Mutating an antibody Fv against human PPT2

The target is human lysosomal thioesterase PPT2: SYKPVIVVHGLFDSSYSFRHLLEYINETHPGTVVTVLDLFDGRESLRPLWEQVQGFREAVVPIMAKAPQGVHLICYSQGGLVCRALLSVMDDHNVDSFISLSSPQMGQYGDTDYLKWLFPTSMRSNLYRICYSPWGQEFSICNYWHDPHHDDLYLNASSFLALINGERDHPNATVWRKNFLRVGHLVLIGGPDDGVITPWQSSFFGFYDANETVLEMEEQLVYLRDSFGLKTLLARGAIVRCPMAGISHTAWHSNRTLYETCIEPWLS

The starting binder is an antibody Fv: VH: QVQLVQSGAEVKKPGSSVKVSCKASGGTFSSYAIHWVRQAPGQGLEYLGYIIPIFGTANYNEKFKGRVTITADKSTSTAYMELSSLRSEDTAVYYCARVDYDEFGSYGMDVWGQGTMVTVSS VL: DVVMTQSPLSLPVTLGQPASISCRSSQSLVYSDGNTYLNWFQQRPGQSPRRLIYKVSDRDSGVPDRFSGSGSGTDFTLKISRVEAEDVGVYYCMQGTHWPYTFGQGTKLEIK

Backbone model:
Amino acid sequence: SYKPVIVVHGLFDSSYSFRHLLEYINETHPGTVVTVLDLFDGRESLRPLWEQVQGFREAVVPIMAKAPQGVHLICYSQGGLVCRALLSVMDDHNVDSFISLSSPQMGQYGDTDYLKWLFPTSMRSNLYRICYSPWGQEFSICNYWHDPHHDDLYLNASSFLALINGERDHPNATVWRKNFLRVGHLVLIGGPDDGVITPWQSSFFGFYDANETVLEMEEQLVYLRDSFGLKTLLARGAIVRCPMAGISHTAWHSNRTLYETCIEPWLS
Amino acid sequence: QVQLVQSGAEVKKPGSSVKVSCKASGGTFSSYAIHWVRQAPGQGLEYLGYIIPIFGTANYNEKFKGRVTITADKSTSTAYMELSSLRSEDTAVYYCARVDYDEFGSYGMDVWGQGTMVTVSS
Amino acid sequence: DVVMTQSPLSLPVTLGQPASISCRSSQSLVYSDGNTYLNWFQQRPGQSPRRLIYKVSDRDSGVPDRFSGSGSGTDFTLKISRVEAEDVGVYYCMQGTHWPYTFGQGTKLEIK
């Protein structure tokens, strides 16, 4: 039988968004137990990411306990950051495949569709003023906002991303790295036509330098220092990169070709 | 020049609700946070919560046990604070305040509304 | 919640003399970014509060240089080097480091 699959949704999202993904899994892996966690839905997805990590941790423990052979995680958008933090803080997780579905793993520096709709002038150059404050860090989007032109503020103010990336010292960093390295495979999915994740290469641990030139994963300091285990995982052959063009941000979990190419092979 | 203009004074009965408005003029409404504090007669300041209009949601002081709701209408540059299940202890002047900042991380309530007196009497 | 304790609660001062107000927090106000989000506000009779000092010691625009802030960690001080008649009012410290944000009880400054 197949390992159970746990699905974690993203910002302003809910479990209903994954109905097509569930259908695909049922067709290719019949009998697979799939749990779409129905926590922090809609506006609750703006709660601090550490609060979300704690809540999701409590929900996954009994599922993992019932599956001693392991589980798989499929984590979408903001949910991929929640999942990566889960893998770091849980010394007893049994995750085989961590499937990161268009997640801003190195952060976000771009206007989302809702920012453009709400404010006709671009806000990305000014959002650091809100996000790198104590009151801004009480909202999840600010927990992973990464302004490459104010990297000193990011490094000092980020209450989440800079910590789980090992970009700022934390007493638990060594333990977090050890826990994360227990994952069997890290499957990175994303693409240039996403339209929300900016740069889209964030889904592959790439990000902007100060000139907004994208540096790929292997050029990032967190990779070179192996701060949370990326270099070790790559050397182990455990990182799978699956870019796909032509998919918008809301379509990753409802595209059959994407599922068959990038997800299905990792659901053993 | 940023100004915050609040709605007028209200007299309410216990158990009812009040909704105070805070209209911003000058500056960009979406680029800052709107904070709400109150001051009972002869007393100090007490913090209720804040909203960052660009995110469309608010953070609340749990002391009010879900009685406070803070919203924003970007089209009118107006924030609202609604307090339900009013008690006599809720009699206070209610202020909205903006948090302005500069490149050096200026964090505090630098622009305040004129205040709205809410009187709760039986 | 972080408790902010001001001392004194009432401060009569002779015109032209210095005044000093103490504020103590129940926890360190140093945030993860290394900044300390301790603010001072002045409320003149019948008016809304006005920010004087932010981040412990930074004076707000338009605030006279006779106002100064100092301190670290849990202990903070607002000083007025020469009190003027317009300084009458209530002074509040406020912490913005730990949610929910909290104020001191206020110090009423009066001219004797």
């Amino acid at each position: 039988s197949y390992k159970p699959v746990i699905v974690v949704h993203g910002l302003f999202d809910s479990s209903y968004s994954f109905r097509h993904l569930l259908e695909y899994i049922n067709e290719t892996h019949p009998g697979t137990v799939v749990t779409v966690l129905d926590l922090f839905d809609g506006r609750e997805s703006l709660r601090p990411l550490w609060e979300q990590v704690q809540g999701f941790r409590e929900a996954v423990v009994p599922i993992m306990a019932k599956a001693p052979q392991g589980v798989h995680l499929i984590c979408y958008s903001q949910g991929g950051l929640v999942c990566r933090a889960l893998l770091s803080v849980m010394d007893d997780h049994n995750v085989d495949s961590f499937i990161s579905l268009s997640s801003p793993q190195m952060g976000q520096y771009g206007d989302t569709d809702y920012l453009k709709w709400l404010f006709p002038t671009s806000m990305r150059s000014n959002l650091y003023r809100i996000c790198y404050s104590p009151w801004g860090q009480e909202f999840s989007i600010c927990n992973y906002w990464h302004d490459p032109h104010h990297d000193d503020l990011y490094l000092n103010a980020s209450s989440f991303l800079a910590l789980i990336n090992g970009e700022r010292d934390h007493p638990n960093a060594t333990v977090w790295r050890k826990n994360f390295l227990r994952v069997g495979h890290l499957v990175l999915i994303g693409g240039p036509d996403d339209g929300v994740i900016t740069p889209w290469q964030s889904s592959f641990f790439g990000f902007y330098d100060a000139n907004e030139t994208v540096l790929e994963m292997e050029e990032q300091l967190v990779y070179l220092r192996d701060s949370f285990g990326l270099k070790t995982l790559l050397a182990r052959g455990a990182i799978v990169r699956c870019p796909m063009a032509g998919i918008s941000h809301t379509a990753w979990h409802s595209n059959r070709t994407l599922y068959e190419t990038c997800i299905e092979p990792w659901l053993s | 020049q940023v100004q915050l203009v609040q709605s007028g004074a209200e007299v309410k009965k216990p158990g009812s609700s009040v909704k105070v408005s805070c209209k911003a003029s000058g500056g960009t409404f979406s680029s800052y946070a709107i904070h709400w504090v109150r001051q009972a007669p002869g007393q100090g300041l007490e913090y209720l919560g804040y909203i960052i209009p660009i995110f469309g949601t608010a953070n609340y002081n749990e002391k009010f046990k879900g009685r406070v709701t803070i919203t924003a209408d970007k089209s009118t540059s107006t924030a609202y604070m609604e307090l339900s299940s009013l008690r006599s202890e809720d009699t206070a002047v209610y202020y909205c305040a903006r948090v302005d900042y500069d490149e050096f991380g200026s964090y505090g309530m630098d622009v305040w509304g004129q205040g709205t007196m809410v009187t709760v009497s039986s | 919640d972080v408790v902010m304790t001001q001392s004194p609660l009432s401060l009569p001062v002779t015109l032209g003399q210095p005044a000093s107000i103490s504020c103590r927090s129940s926890q360190s106000l140093v945030y993860s970014d290394g900044n300390t989000y301790l603010n001072w506000f002045q409320q003149r009779p019948g008016q809304s509060p006005r920010r004087l000092i932010y981040k412990v010691s930074d004076r707000d625009s338009g605030v006279p240089d006779r106002f100064s802030g100092s301190g670290s960690g849990t202990d903070f001080t607002l000083k007025i080097s020469r009190v003027e008649a317009e300084d009458v009012g209530v002074y509040y410290c406020m912490q913005g480091t730990h949610w929910p944000y909290t104020f001191g009880q206020g110090t009423k400054l009066e001219i004797k």

Binder residues carry H: for the heavy chain or L: for the light chain, and target residues have no prefix. Numbering runs sequentially along each chain.

The site centres on Trp135, which meets H:Tyr50, H:Ile52, H:Val99 and L:Tyr101. CDR-H2 also covers a hydrophobic patch that includes Met123, Leu127, Phe139 and Ile141, while CDR-L1 lies against Pro134, Asn156 and Ala157. All structures and binding effects here are a model's plausible guesses, and none has been measured. Each variant is compared with the working design, the best one so far.

1. Is this binder improved by tyrosine in place of H:Asn59 and isoleucine in place of L:Gly96? The asparagine, in CDR-H2, grazes Arg47, Glu138 and Phe139, and the glycine, in CDR-L3, just reaches Pro134. It appears not; predicted binding worsens. Neither new side chain can be placed reliably, so the contacts offer no explanation, and the starting design stays.

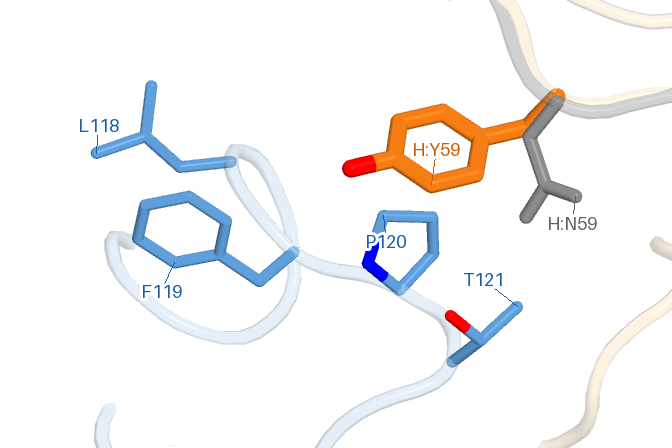
Tyrosine in place of H:Asn59, with the earlier binder superimposed, the old side chain gray, the new one orange, and target residues Leu118, Phe119, Pro120 and Thr121 blue. These views use one predicted model apiece and draw its polar contacts as dashes; the text counts only contacts that most of the models share.

2. What happens to binding with tyrosine in place of both H:Asn59 and H:Val99? The asparagine makes only its glancing contacts, while the valine, in CDR-H3, rests against Trp135. Binding is predicted to decrease, and both mutations are dropped. The modelled arrangement is again too uncertain to interpret. H:Tyr59 is common to both variants so far, which makes it a suspect without isolating it.

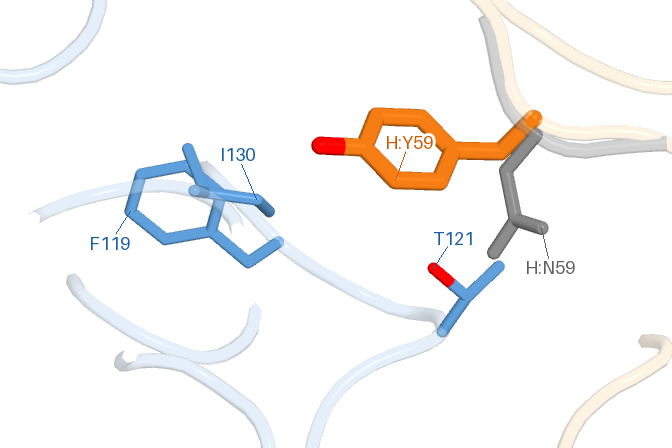
Tyrosine in place of H:Asn59, with the earlier binder superimposed and Phe119, Thr121 and Ile130 drawn.

3. Is affinity expected to improve with serine in place of H:His35 and tryptophan in place of H:Tyr101? The histidine, in CDR-H1, brushes Trp135, and the tyrosine, in CDR-H3, lies against Arg129 and Ile130. Yes, predicted affinity improves greatly, and this becomes the working design. The tryptophan keeps the tyrosine's partners and adds a hydrogen bond to Ser133, while the serine still only brushes Trp135. The larger ring may help, or a smaller residue at H:35 may ease the fit around Trp135; this variant cannot separate the two.

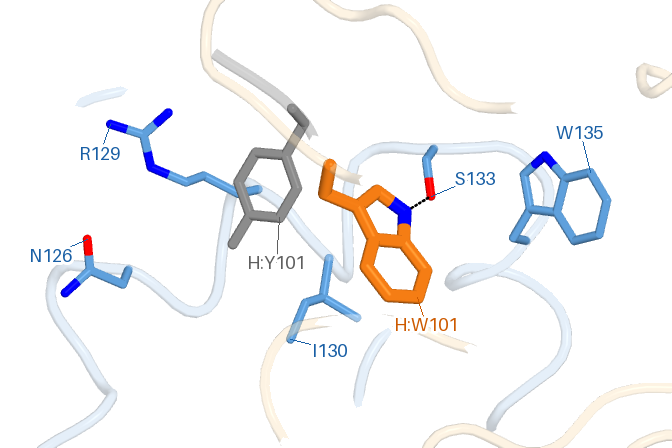
Tryptophan in place of H:Tyr101, shown with Asn126, Arg129, Ile130, Ser133 and Trp135.

4. Is the variant with methionine in place of L:Gly96 an improvement over the working design? The glycine sits at the fringe of Pro134 and Trp135. No, it is predicted to be on par, and it is not kept. Methionine reaches Trp135, and the heavy chain gains contacts with Leu115, Phe119 and Leu127. However, H:Trp101 loses its bond to Ser133, and both it and H:Phe55 leave Ile130, so the gains and losses may cancel.

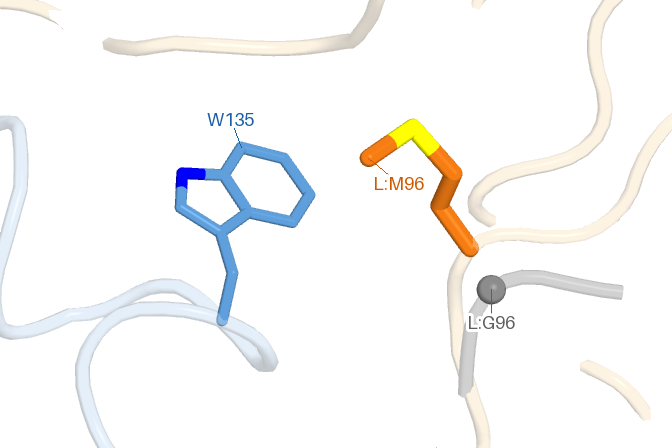
Methionine in place of L:Gly96, shown with Trp135.

5. Would tyrosine in place of both H:Trp101 and L:Thr97 compromise the binder's hold? The tryptophan touches Arg129 and Ile130 and bonds to Ser133, while the threonine, in CDR-L3, skims Pro134. Unlikely; the predicted hold stays about the same, and the working design stands. H:Tyr101 keeps only Ile130, and L:Tyr97 still just skims Pro134. This suggests that the tryptophan's hydrogen bond is dispensable.

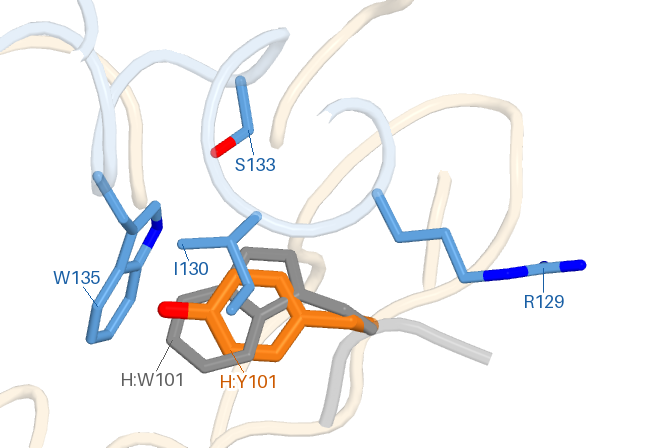
Tyrosine in place of H:Trp101, shown with Arg129, Ile130, Ser133 and Trp135.

6. Which is predicted to bind more tightly, the working design or a variant with tyrosine in place of H:Trp101 and phenylalanine in place of H:Tyr107? Both old residues meet Ser133 from CDR-H3, and the tryptophan also covers Arg129 and Ile130. Neither; they look equivalent in the prediction, so nothing is carried forward. H:Tyr101 lies against Arg129 and Ile130, and H:Phe107 against Trp135. The tryptophan again seems replaceable, hinting that H:Ser35 mattered in variant 3, although it is never tested alone.

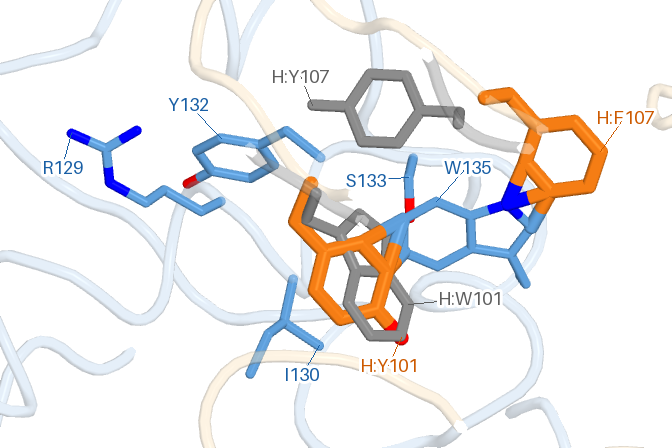
Tyrosine in place of H:Trp101 and phenylalanine in place of H:Tyr107, shown with Arg129, Ile130, Tyr132, Ser133 and Trp135.

7. Is the binder improved by glycine in place of H:Asp100 and tyrosine in place of H:Trp101? The aspartate, in CDR-H3, has no consistent partner on the target, while the tryptophan meets Arg129, Ile130 and Ser133. It appears so; predicted binding improves, and both mutations are kept. The tyrosine now lies against Tyr128, Arg129 and Leu153, and its backbone hydrogen-bonds to that of Arg129. The glycine grazes Arg129 and Ile130, and CDR-H1 gains contacts with both and with Asn126. Since the same tyrosine brought no gain in variants 5 and 6, glycine's flexibility, or the removal of a charge, may be letting the loop settle differently.

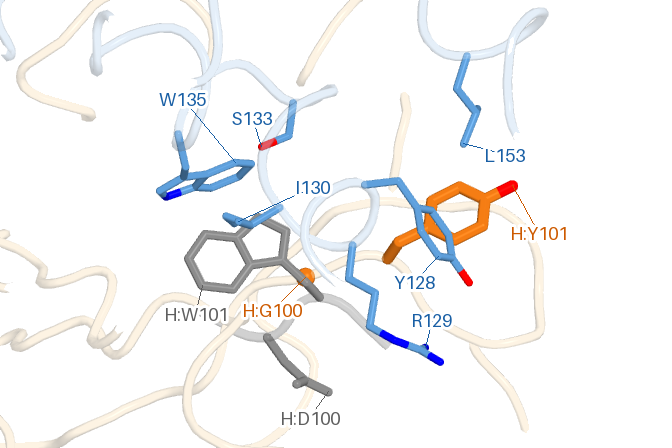
Glycine in place of H:Asp100 and tyrosine in place of H:Trp101, shown with Tyr128, Arg129, Ile130 and Leu153.

8. Suppose phenylalanine goes in place of H:Tyr101 and arginine in place of L:Tyr101: what happens to binding? The heavy-chain tyrosine touches Tyr128, Arg129 and Leu153, while the light-chain one, in CDR-L3, rests on Pro134 and Trp135 and hydrogen-bonds to their backbone. Predicted binding increases, giving a new working design. Phenylalanine shifts onto Arg129, Ile130, Ser133 and Trp135, and the recent CDR-H1 contacts disappear. Arginine stays against Trp135 and forms a salt bridge with Glu138, which also gains a hydrogen bond from H:Tyr50. A nonpolar ring plausibly suits Ile130 and Trp135, and a positive charge suits Glu138, but their shares are unresolved here.

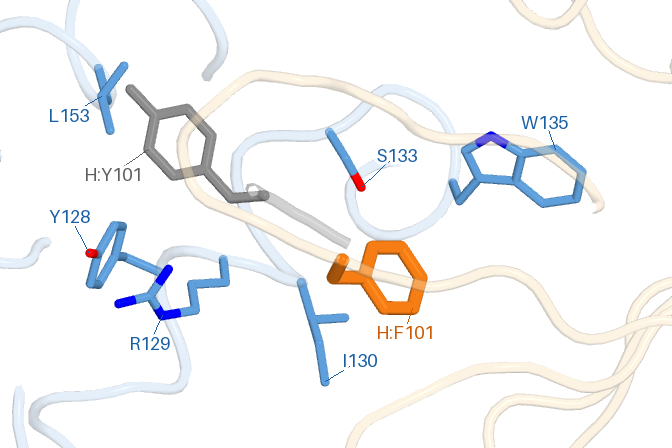
Phenylalanine in place of H:Tyr101, shown with Tyr128, Arg129, Ile130, Ser133, Trp135 and Leu153.

9. Could you tell me whether glutamate in place of H:Gly56 improves predicted affinity? This CDR-H2 glycine makes only faint contact with Arg43. No, computed affinity is steady, and the glycine stays. Glutamate forms a salt bridge with Arg43 and also bonds to it through its own backbone, but H:Ile52 leaves Ile130 and H:Phe101 leaves Ser133. Those losses, or the cost of stripping water from the charges, may offset the new pairing.

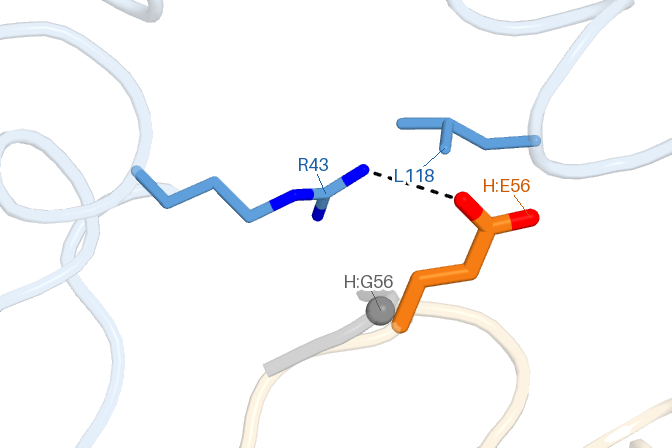
Glutamate in place of H:Gly56, shown with Arg43 and Leu118.

10. Is the variant with methionine in place of L:Arg101 an improvement? The arginine lies along Trp135 and pairs with Glu138. No, it is a predicted step backward, and the arginine stays. Methionine preserves the Trp135 contact but cannot make the salt bridge, and the bond from H:Tyr50 to Glu138 goes too. As a lone mutation, this is good evidence that engaging Glu138 adds something that nonpolar contact at this position does not.

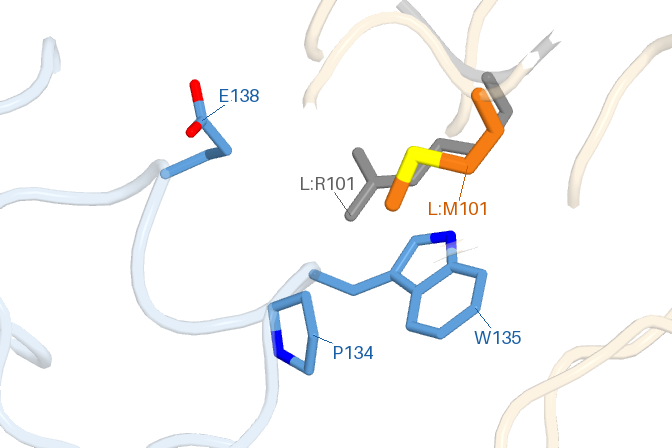
Methionine in place of L:Arg101, shown with Pro134, Trp135 and Glu138.

11. Would glutamate in place of H:Gly56 and arginine in place of L:Ser32 compromise the hold? The glycine just reaches Arg43, and the serine, in CDR-L1, hydrogen-bonds to the backbone of Asn156. Yes, the modelled hold weakens, and the variant is set aside. Arginine spreads over Asn156, Ala157 and Ser159 and bonds to the Ala157 backbone, but its positive charge comes close to Arg168. Glutamate bonds to Arg43 through its backbone, without a salt bridge, and CDR-H2 loses contacts with Leu127 and Ile130. Glutamate alone was neutral, so the arginine or the combination is probably responsible, perhaps through repulsion and the lost hydrophobic contact.

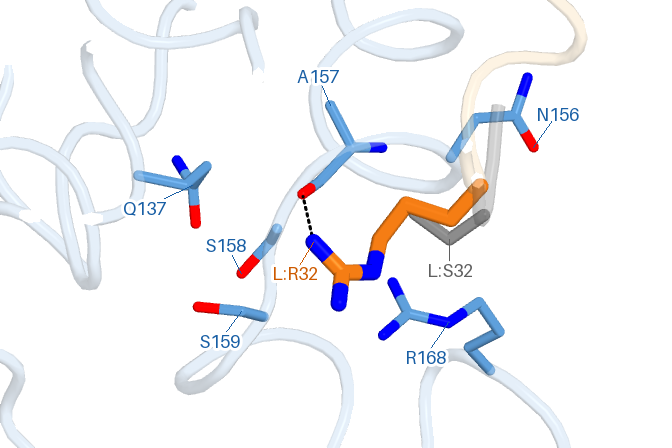
Arginine in place of L:Ser32, shown with Asn156, Ala157, Ser159 and Arg168.

12. Which is expected to bind more tightly, the working design or a variant with proline in place of H:Gly108, tryptophan in place of L:Tyr31 and arginine in place of L:Ser32? The CDR-H3 glycine has no lasting target contact; in CDR-L1, the tyrosine touches Pro134 and Ala157, and the serine bonds to Asn156. The variant comes out ahead, by a slight predicted margin, and it becomes the working design. Proline meets Trp135, which also gains a hydrogen bond from H:Ser106. Tryptophan keeps the tyrosine's partners and adds Tyr132, Ser133 and Gln137, as H:Tyr107 withdraws from that area. Arginine sits as before, still near Arg168, so the broader packing of the other two may be paying for it.

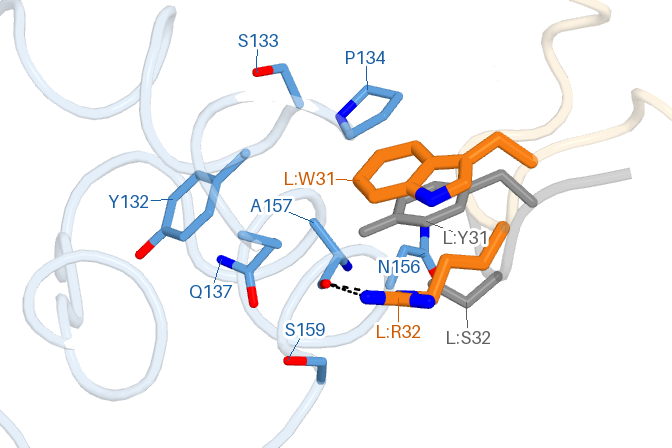
Tryptophan in place of L:Tyr31 and arginine in place of L:Ser32, shown with Tyr132, Pro134, Gln137, Asn156, Ala157 and Ser159.

13. Is the binder improved by tyrosine in place of H:Asn59 and methionine in place of L:Trp31? The asparagine now hydrogen-bonds to Arg47, and the tryptophan spans Tyr132, Ser133, Pro134, Gln137 and Ala157. It appears not; predicted binding worsens, and neither mutation is kept. Tyrosine trades Arg47 for contacts with Pro48, Glu138 and Phe139 and a hydrogen bond to Glu51. Methionine retains only Pro134, and neighbouring L:Arg32 loses its packing against the target. Losing the broad ring is a plausible cause, though H:Tyr59 also appeared in the earlier setbacks of variants 1 and 2.

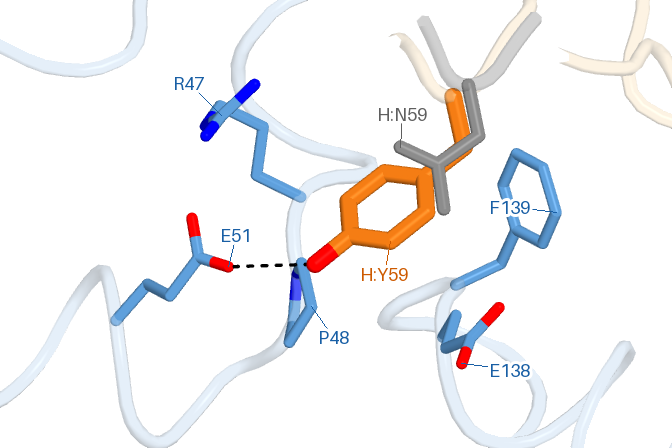
Tyrosine in place of H:Asn59, shown with Arg47, Pro48, Glu51, Glu138 and Phe139.

14. What happens to binding with methionine in place of H:Ile54? This CDR-H2 isoleucine nestles against Met123 and Leu127. Binding is expected to stay put, and the isoleucine remains. Methionine keeps Met123 and exchanges Leu127 for Phe119 and Ile130, suggesting that this hydrophobic patch accepts either shape.

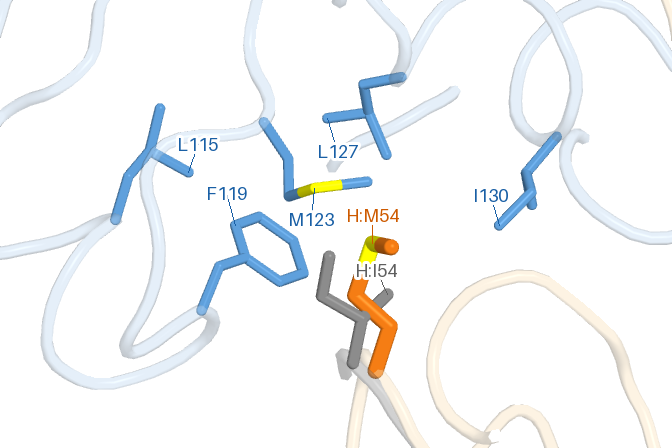
Methionine in place of H:Ile54, shown with Leu115, Phe119, Met123, Leu127 and Ile130.

The best design overall is variant 12, predicted to bind far better than the start. It carries H:Ser35, H:Gly100, H:Phe101, H:Pro108, L:Trp31, L:Arg32 and L:Arg101.

Its sequence is: VH: QVQLVQSGAEVKKPGSSVKVSCKASGGTFSSYAISWVRQAPGQGLEYLGYIIPIFGTANYNEKFKGRVTITADKSTSTAYMELSSLRSEDTAVYYCARVGFDEFGSYPMDVWGQGTMVTVSS VL: DVVMTQSPLSLPVTLGQPASISCRSSQSLVWRDGNTYLNWFQQRPGQSPRRLIYKVSDRDSGVPDRFSGSGSGTDFTLKISRVEAEDVGVYYCMQGTHWPRTFGQGTKLEIK

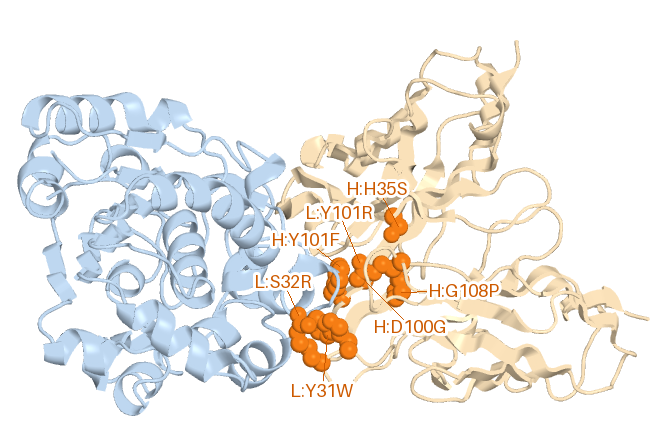
The whole final complex, with the target pale blue, the binder pale orange and the side chains that differ from the start as orange spheres.

What, then, does PPT2 want from a binder? The predictions favor enclosing Trp135, here with H:Tyr47, H:Tyr50, H:Val99, H:Phe101, H:Pro108 and L:Arg101. Hydrophobic side chains at H:52, H:54 and H:55 cover the adjoining patch of Met123, Leu127, Ile130, Phe139 and Ile141. The clearest single preference is at L:101, for an arginine that both touches Trp135 and pairs with Glu138. The predictions also favor a small residue at H:35, glycine at H:100 beside an aromatic ring at H:101, and a broad ring at L:31 over Pro134, although these gains all come from combined mutations.

They argue against methionine at L:101 and, less directly, against tyrosine at H:59 or methionine at L:31. A positive charge near Arg168 deserves caution, even though the best design carries one. Added contacts need not pay: neither a salt bridge to Arg43 nor a methionine reaching Trp135 from L:96 improves predicted binding, and each comes with contacts lost elsewhere.